A protein surface that mixes exposed nonpolar side chains, acidic groups and open backbone poses a problem of registration: a binder must cover the nonpolar patches while offering partners to the polar groups between them. The site considered here is such a surface, on a Streptomycetaceae protein annotated as phage tail assembly chaperone protein, E, or 41 or 14. All structures and effects described are computed, and none is measured.

The target sequence, possibly a single domain of the protein: MGQRFTVEPLGQQEYLVRAESSTQIVESRLQLTKSDLDMLDVPAADERRVAEAAMEFLAERQPTLNLPDFIDLRDIAANYDDFADELRRRLTAA

The starting minibinder, 79 residues long: SKRLKELEKEYLEIEKYFKIIKKVQKKVYLALKSGKVTEKDKKRFRREIRKALKILKKVPKALRPLYKHILKRYLREVS

A model of the two together, with the target as the first chain:
Amino acid sequence: MGQRFTVEPLGQQEYLVRAESSTQIVESRLQLTKSDLDMLDVPAADERRVAEAAMEFLAERQPTLNLPDFIDLRDIAANYDDFADELRRRLTAA
Amino acid sequence: SKRLKELEKEYLEIEKYFKIIKKVQKKVYLALKSGKVTEKDKKRFRREIRKALKILKKVPKALRPLYKHILKRYLREVS
Repeated sequence: MGQRFTVEPLGQQEYLVRAESSTQIVESRLQLTKSDLDMLDVPAADERRVAEAAMEFLAERQPTLNLPDFIDLRDIAANYDDFADELRRRLTAA
Repeated sequence: SKRLKELEKEYLEIEKYFKIIKKVQKKVYLALKSGKVTEKDKKRFRREIRKALKILKKVPKALRPLYKHILKRYLREVS
């Protein structure tokens, strides 16, 4: 649990995510469209929680330094078959 | 710790490749978000995205997949 994220809304369903790496702070913009949330069957009650859970999922699977500057939830889902299920699990366990 | 230092050195060598890829991604992302992309822009972006995909092959395989999916999605959107 050494990975911390800060999540800040940018408007227009975008979130600025800041993640600490060993050498620097990495910033990424995460897009959370309603279409993506509906397609992934994810509750949209708290988009900040969704953004945090999505980034925690990525951090467990790839180095933070490899984080793209611009990510859409669908890009994560396309790359990881278990993403939607894991995201829902993390959101309901809270 | 010695292994982590070696990995950080390796990343610095490939960081130049990611800088190029990120520049292409930002350019295409902002254009697509604007909603005003001409056919001339699409042709230029297709060329740049294909170059970025080739550069992505110069990084370790483990670091490619998310960028690959993003760039391929962009390529479809400007096709």

The binder meets the site mainly through helices 1 and 3. Each variant is made from, and compared with, the best design so far, called the parent. Residues belong to the binder unless identified as the target's.

## Variant 1: K22E, I70L

K22 in helix 1 forms a salt bridge with target D69, and I70 in helix 3 rests against target P68 and D75. Predicted affinity after the two mutations is sharply reduced. No reliable pose emerges. Repulsion between glutamate and target D69 is a plausible cause, although I70L may contribute.

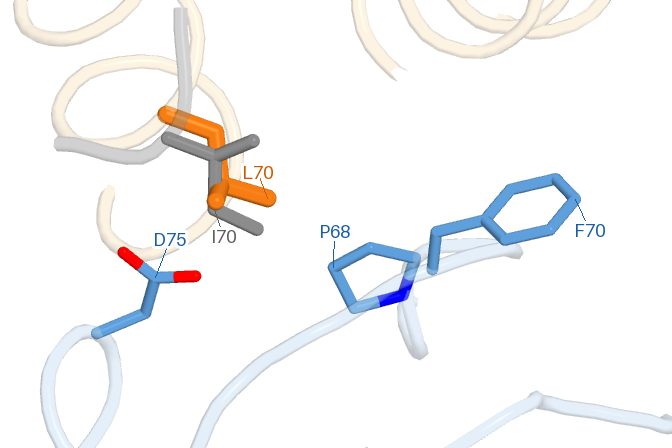
I70L beside target P68, F70 and D75, with the old side chain gray, the new one orange and target residues blue. Here and below, any dashes link polar atoms that lie close in one sampled model; the text counts only contacts that most of the models share.

## Variant 2: Y29S, R73E

Y29 in helix 1 hydrogen-bonds to target E14 and covers target F70, while R73 in helix 3 lies along target R74 and pairs with target D75. Modelled binding moves steeply downward. The binder cannot be placed with confidence, perhaps because serine lacks the ring's reach and glutamate brings negative charge toward an aspartate.

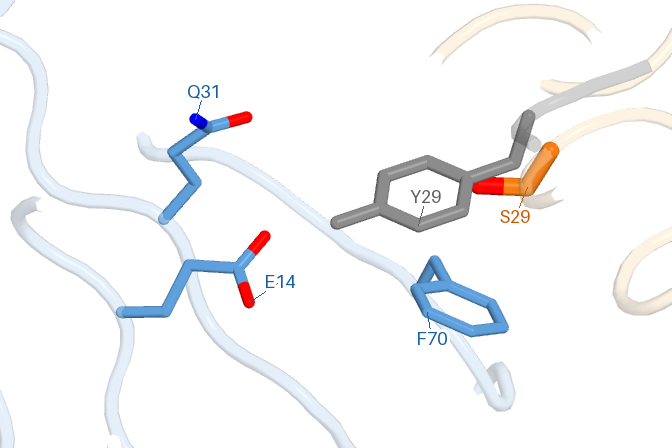
Y29S with target E14, Q31 and F70.

## Variant 3: Q25F, R73H

Q25 in helix 1 lies against target F70 and hydrogen-bonds to its backbone; R73 supplies the salt bridge to target D75. This variant shows a large loss in predicted affinity. Its pose is uncertain, but both polar links are probably compromised, since phenylalanine has no polar group and histidine is short and mostly neutral.

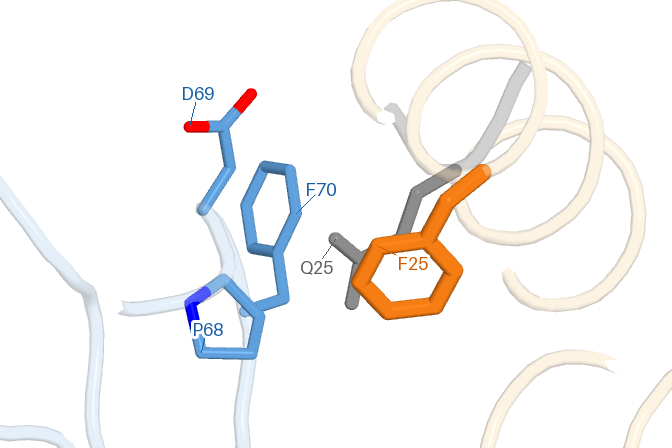
Q25F with target P68, D69 and F70.

## Variant 4: E6K, Y17E, P65S

E6 and Y17 in helix 1 make no persistent target contact, and P65, in the loop before helix 3, only grazes target N79. The computed verdict is beneficial, and this variant becomes the parent. S65 hydrogen-bonds to target Q62, and neighbouring L66 gains packing against target I71, I76 and N79, while K22 and L63 lose some of theirs. K6 and E17 remain out of contact. Removing proline may let helix 3 settle into the nonpolar patch, though the three mutations are not separated.

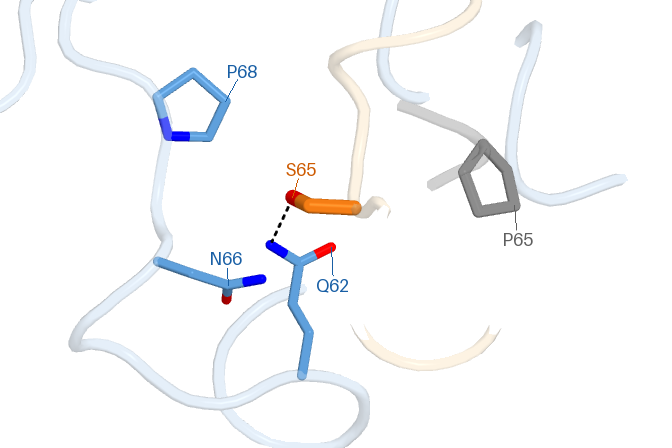
P65S with target Q62, N66 and P68, the old binder superimposed on the new pose.

## Variant 5: F18L, K22L, Q25N

Along helix 1, F18 brushes target N66, K22 pairs with target D69, and Q25 bonds to the backbone of target F70. Expected affinity after these mutations is much reduced. No dependable pose is found. Leucine cannot keep the salt bridge, and asparagine may be too short to reach the backbone.

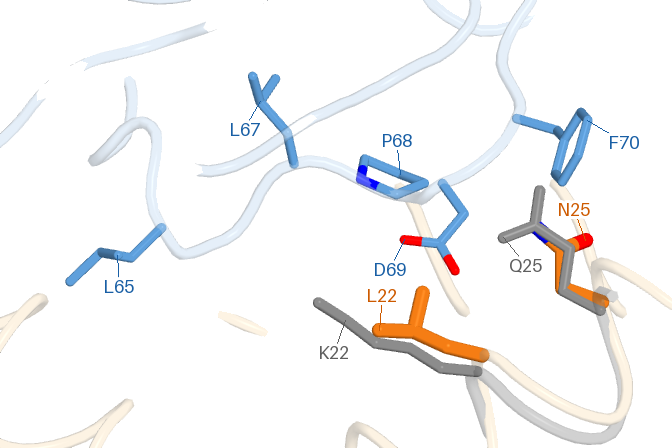
K22L and Q25N with target L65, L67, P68, D69 and F70.

## Variant 6: H69I, Y74I

In helix 3, H69 contacts target A78 and N79, hydrogen-bonding to the alanine's backbone, while Y74 skims target F70. The predicted direction of binding is downward. I69 touches target D75, A78 and N79 without the hydrogen bond, and I74 makes no lasting contact. The cost could lie in the branched shape of I69 or in the missing tyrosine ring; the contacts do not decide.

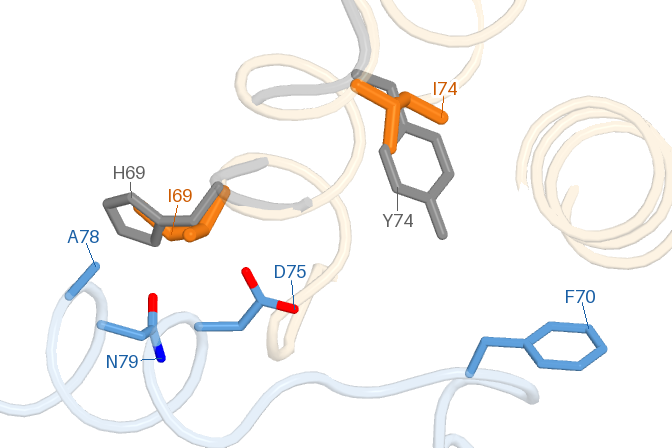
H69I and Y74I with target F70, D75, A78 and N79.

## Variant 7: F18Y, K22R, L63Q

F18 lightly touches target N66, the backbone of loop residue L63 bonds to that asparagine, and K22 pairs with target D69. The variant shows essentially no change in predicted affinity, so the parent stays. Y18 now packs against target N66, and Q63 adds a hydrogen bond to it. R22 keeps the salt bridge and reaches the backbone of target L65 and L67. The added bonds may only repay the cost of removing water from polar groups.

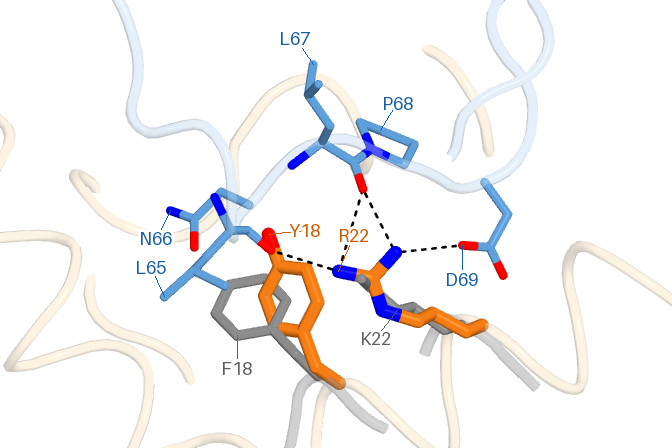
K22R and F18Y with target L65, N66, L67, P68 and D69.

## Variant 8: K33L, L63I, Y67I

K33 in helix 1 forms a salt bridge with target E14, L63 bonds through its backbone to target N66, and Y67 in helix 3 lies on target P68. The modelled verdict is strongly detrimental. L33 loses contact, although I63 and I67 keep their partners. S65 trades target Q62 for N79, and L66 withdraws from target I71 and I76. The lost charge pair and shallower packing may both matter.

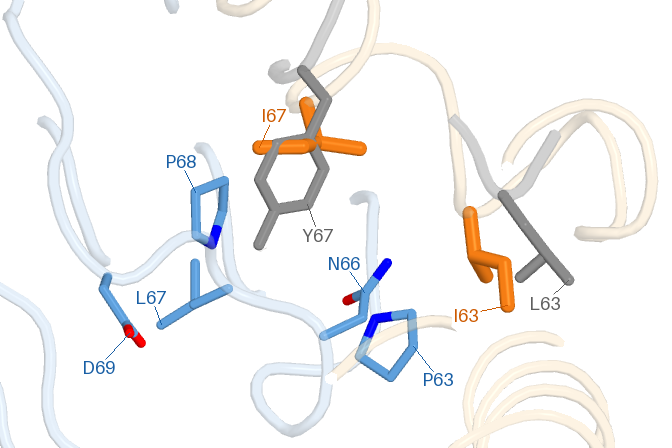
Y67I and L63I with target P63, N66, L67, P68 and D69.

## Variant 9: K26R, A62P, H69V

K26 in helix 1 rests on target F70, loop residue A62 has no stable partner, and H69 engages target A78 and N79. Predicted affinity afterwards is about unchanged, and the mutations are not kept. R26 stays on target F70, P62 remains out of contact, and V69 touches target D75, A78 and N79. The histidine's hydrogen bond thus appears dispensable, unless the other mutations compensate.

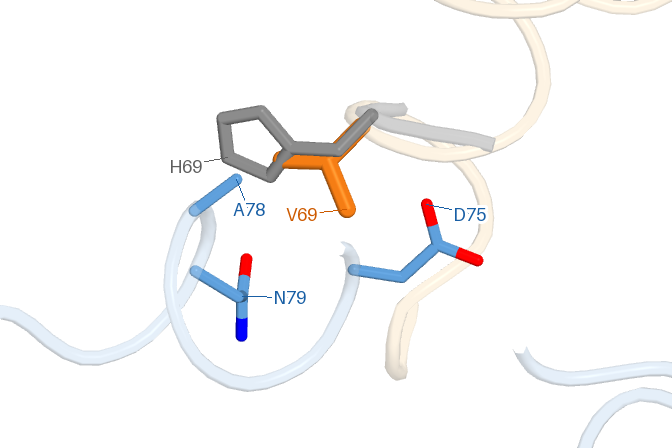
H69V with target D75, A78 and N79.

## Variant 10: K26I, L66F, Y67N

K26 contacts target F70, Y67 covers target P68, and L66 nestles among target L58, P68, I71, I76, N79 and Y80. Computed binding turns sharply downward. I26 touches target D69 and F70, F66 exchanges target Y80 for D75, and N67 leaves the proline to bond with target N66. Q25 loses target F70, and S65 loses target Q62. A bulkier residue at 66 and a smaller one at 67 may shift the binder out of register.

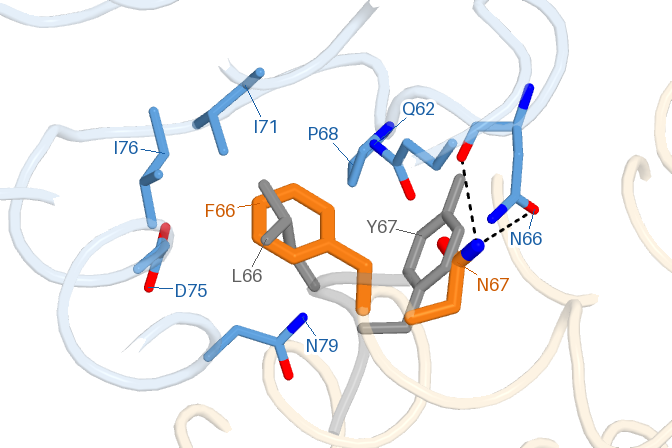
L66F and Y67N with target Q62, N66, P68, I71, D75, I76 and N79.

## Variant 11: K22L, L63M, Y67E

K22, L63 and Y67 engage target D69, N66 and P68, respectively. The variant suffers a large loss in expected affinity. It has no trustworthy pose, but removing a positive charge and adding a negative one near target D69 is likely to be unfavorable.

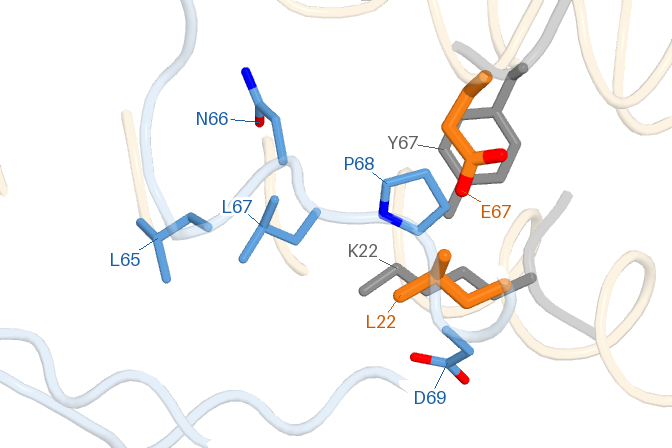
K22L and Y67E with target L65, N66, L67, P68 and D69.

## Variant 12: E8I, Y67Q

E8 in helix 1 leans on target L65, and Y67 on target P68. The predicted verdict is severely detrimental. I8 makes no regular contact, while Q67 still touches the proline. Elsewhere, L12, Q25 and S65 lose contacts with target L65, F70 and Q62, respectively. A flexible amide may be a poor substitute for an aromatic face against proline, though E8I could share the cost.

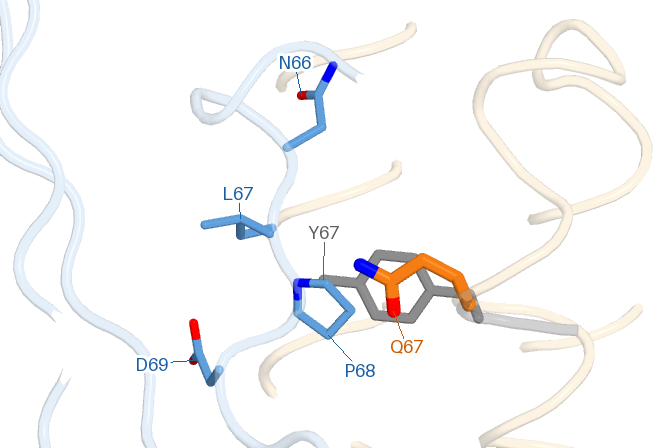
Y67Q with target N66, L67, P68 and D69.

## Variant 13: K26R, K27I

K26 lies against target F70, while its helix 1 neighbour K27 makes no sustained contact. Predicted affinity after the pair is improved, and both mutations are carried forward. R26 keeps the same partner and I27 gains none, so the contacts do not explain the result. Arginine can stack well on an aromatic ring, but K26R brings no net gain in variant 9, so I27 or the combination may matter.

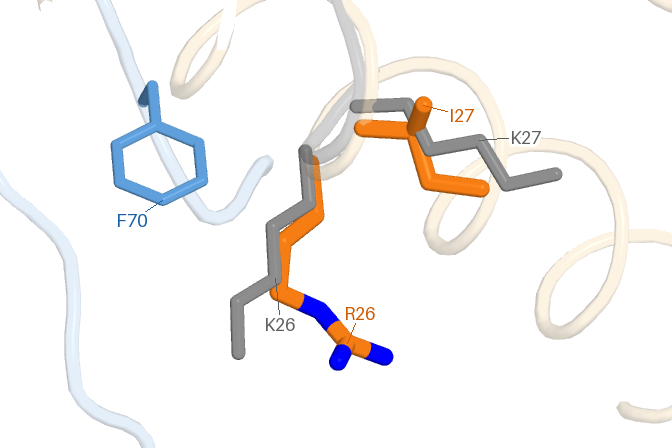
K26R and K27I with target F70.

## Variant 14: Q25W, R73P

Q25 bonds to the backbone of target F70, and R73 contacts target R74 and D75. The direction of modelled binding is steeply downward. No convincing pose remains. Tryptophan probably cannot reproduce the glutamine's fit, while proline removes a salt bridge and may distort helix 3.

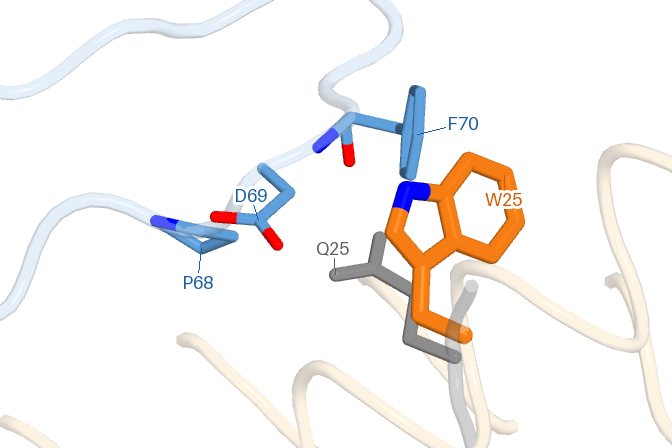
Q25W with target P68, D69 and F70, the variant superimposed on the parent's pose.

## Variant 15: E8N, Y11K, R73G

E8 hydrogen-bonds to target S22, and R73 pairs with target D75. Y11 in helix 1 covers target L65 and N66 and bonds to the leucine's backbone. This variant shows a major loss in computed affinity. None of the new residues holds a steady contact, and L4, L7 and L12 lose their packing, suggesting that the start of helix 1 lifts away.

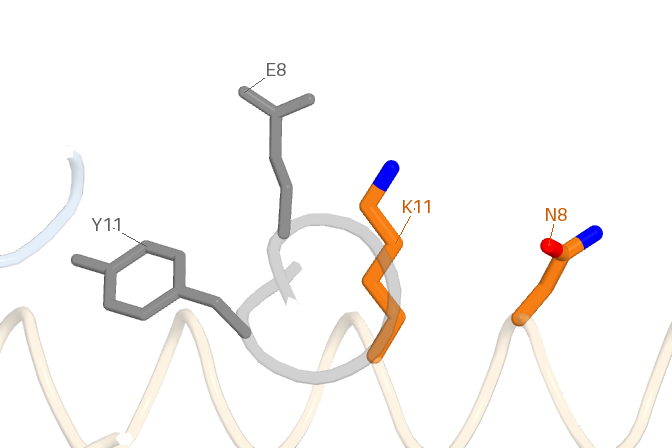
E8N and Y11K, the old binder superimposed on the new pose, with no target residue near enough to draw.

## Variant 16: R26Y, L63F, L66F

R26 rests on target F70, L63 bonds through its backbone to target N66, and L66 occupies the patch around target I71 and I76. The predicted verdict is highly detrimental. Y26 keeps its partner, F63 touches target N66 without the bond, and F66 gains target Q62 and D75 but loses Y80. S65 again releases target Q62. As in variant 10, phenylalanine may crowd position 66, although neither variant isolates it.

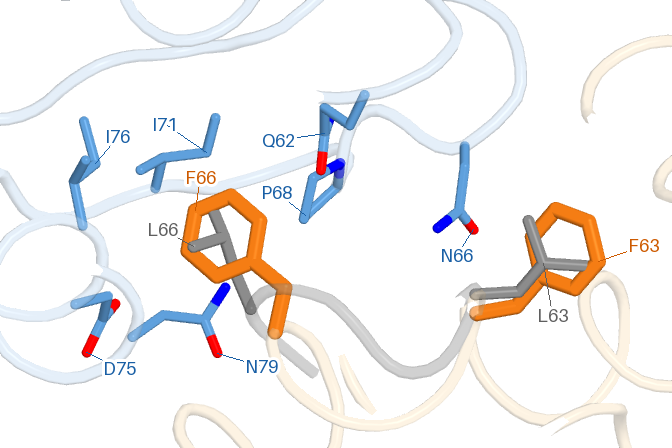
L66F and L63F with target Q62, N66, P68, I71, D75, I76 and N79.

## The resulting design

The best design is variant 13, which carries E6K, Y17E, K26R, K27I and P65S. Its interface is modelled with confidence, and its predicted binding is far better than that of the starting design.

Its sequence: SKRLKKLEKEYLEIEKEFKIIKKVQRIVYLALKSGKVTEKDKKRFRREIRKALKILKKVPKALRSLYKHILKRYLREVS

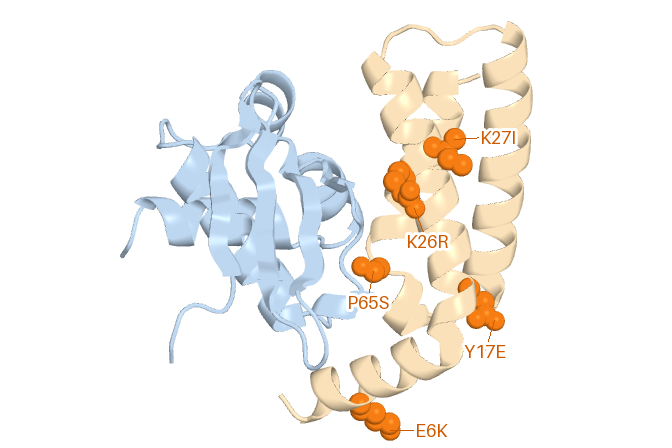
The final complex, with the target pale blue, the binder pale orange and side chains that differ from the start as orange spheres.

Because every variant combines mutations, preferences at single positions are inferences. The predictions favor a closely fitted nonpolar centre: leucine at 66 against target L58, I71, I76 and Y80, with Y67 and I70 on target P68. Around it they favor positive side chains at 22, 33 and 73, facing target D69, E14 and D75, respectively. Glutamine at 25 secures the backbone of target F70, a residue also covered by R26 and Y29. E8 and Y11 hold helix 1 near target S22 and L65, and serine at 65 bonds to target Q62.

Arginine at 22 and valine at 69 appear tolerated, but extra contacts alone do not ensure better predicted binding. The predictions argue against removing or reversing the paired positive charges, changing the size of Q25, enlarging L66, or replacing the tyrosines at 11, 29 and 67 with nonaromatic residues.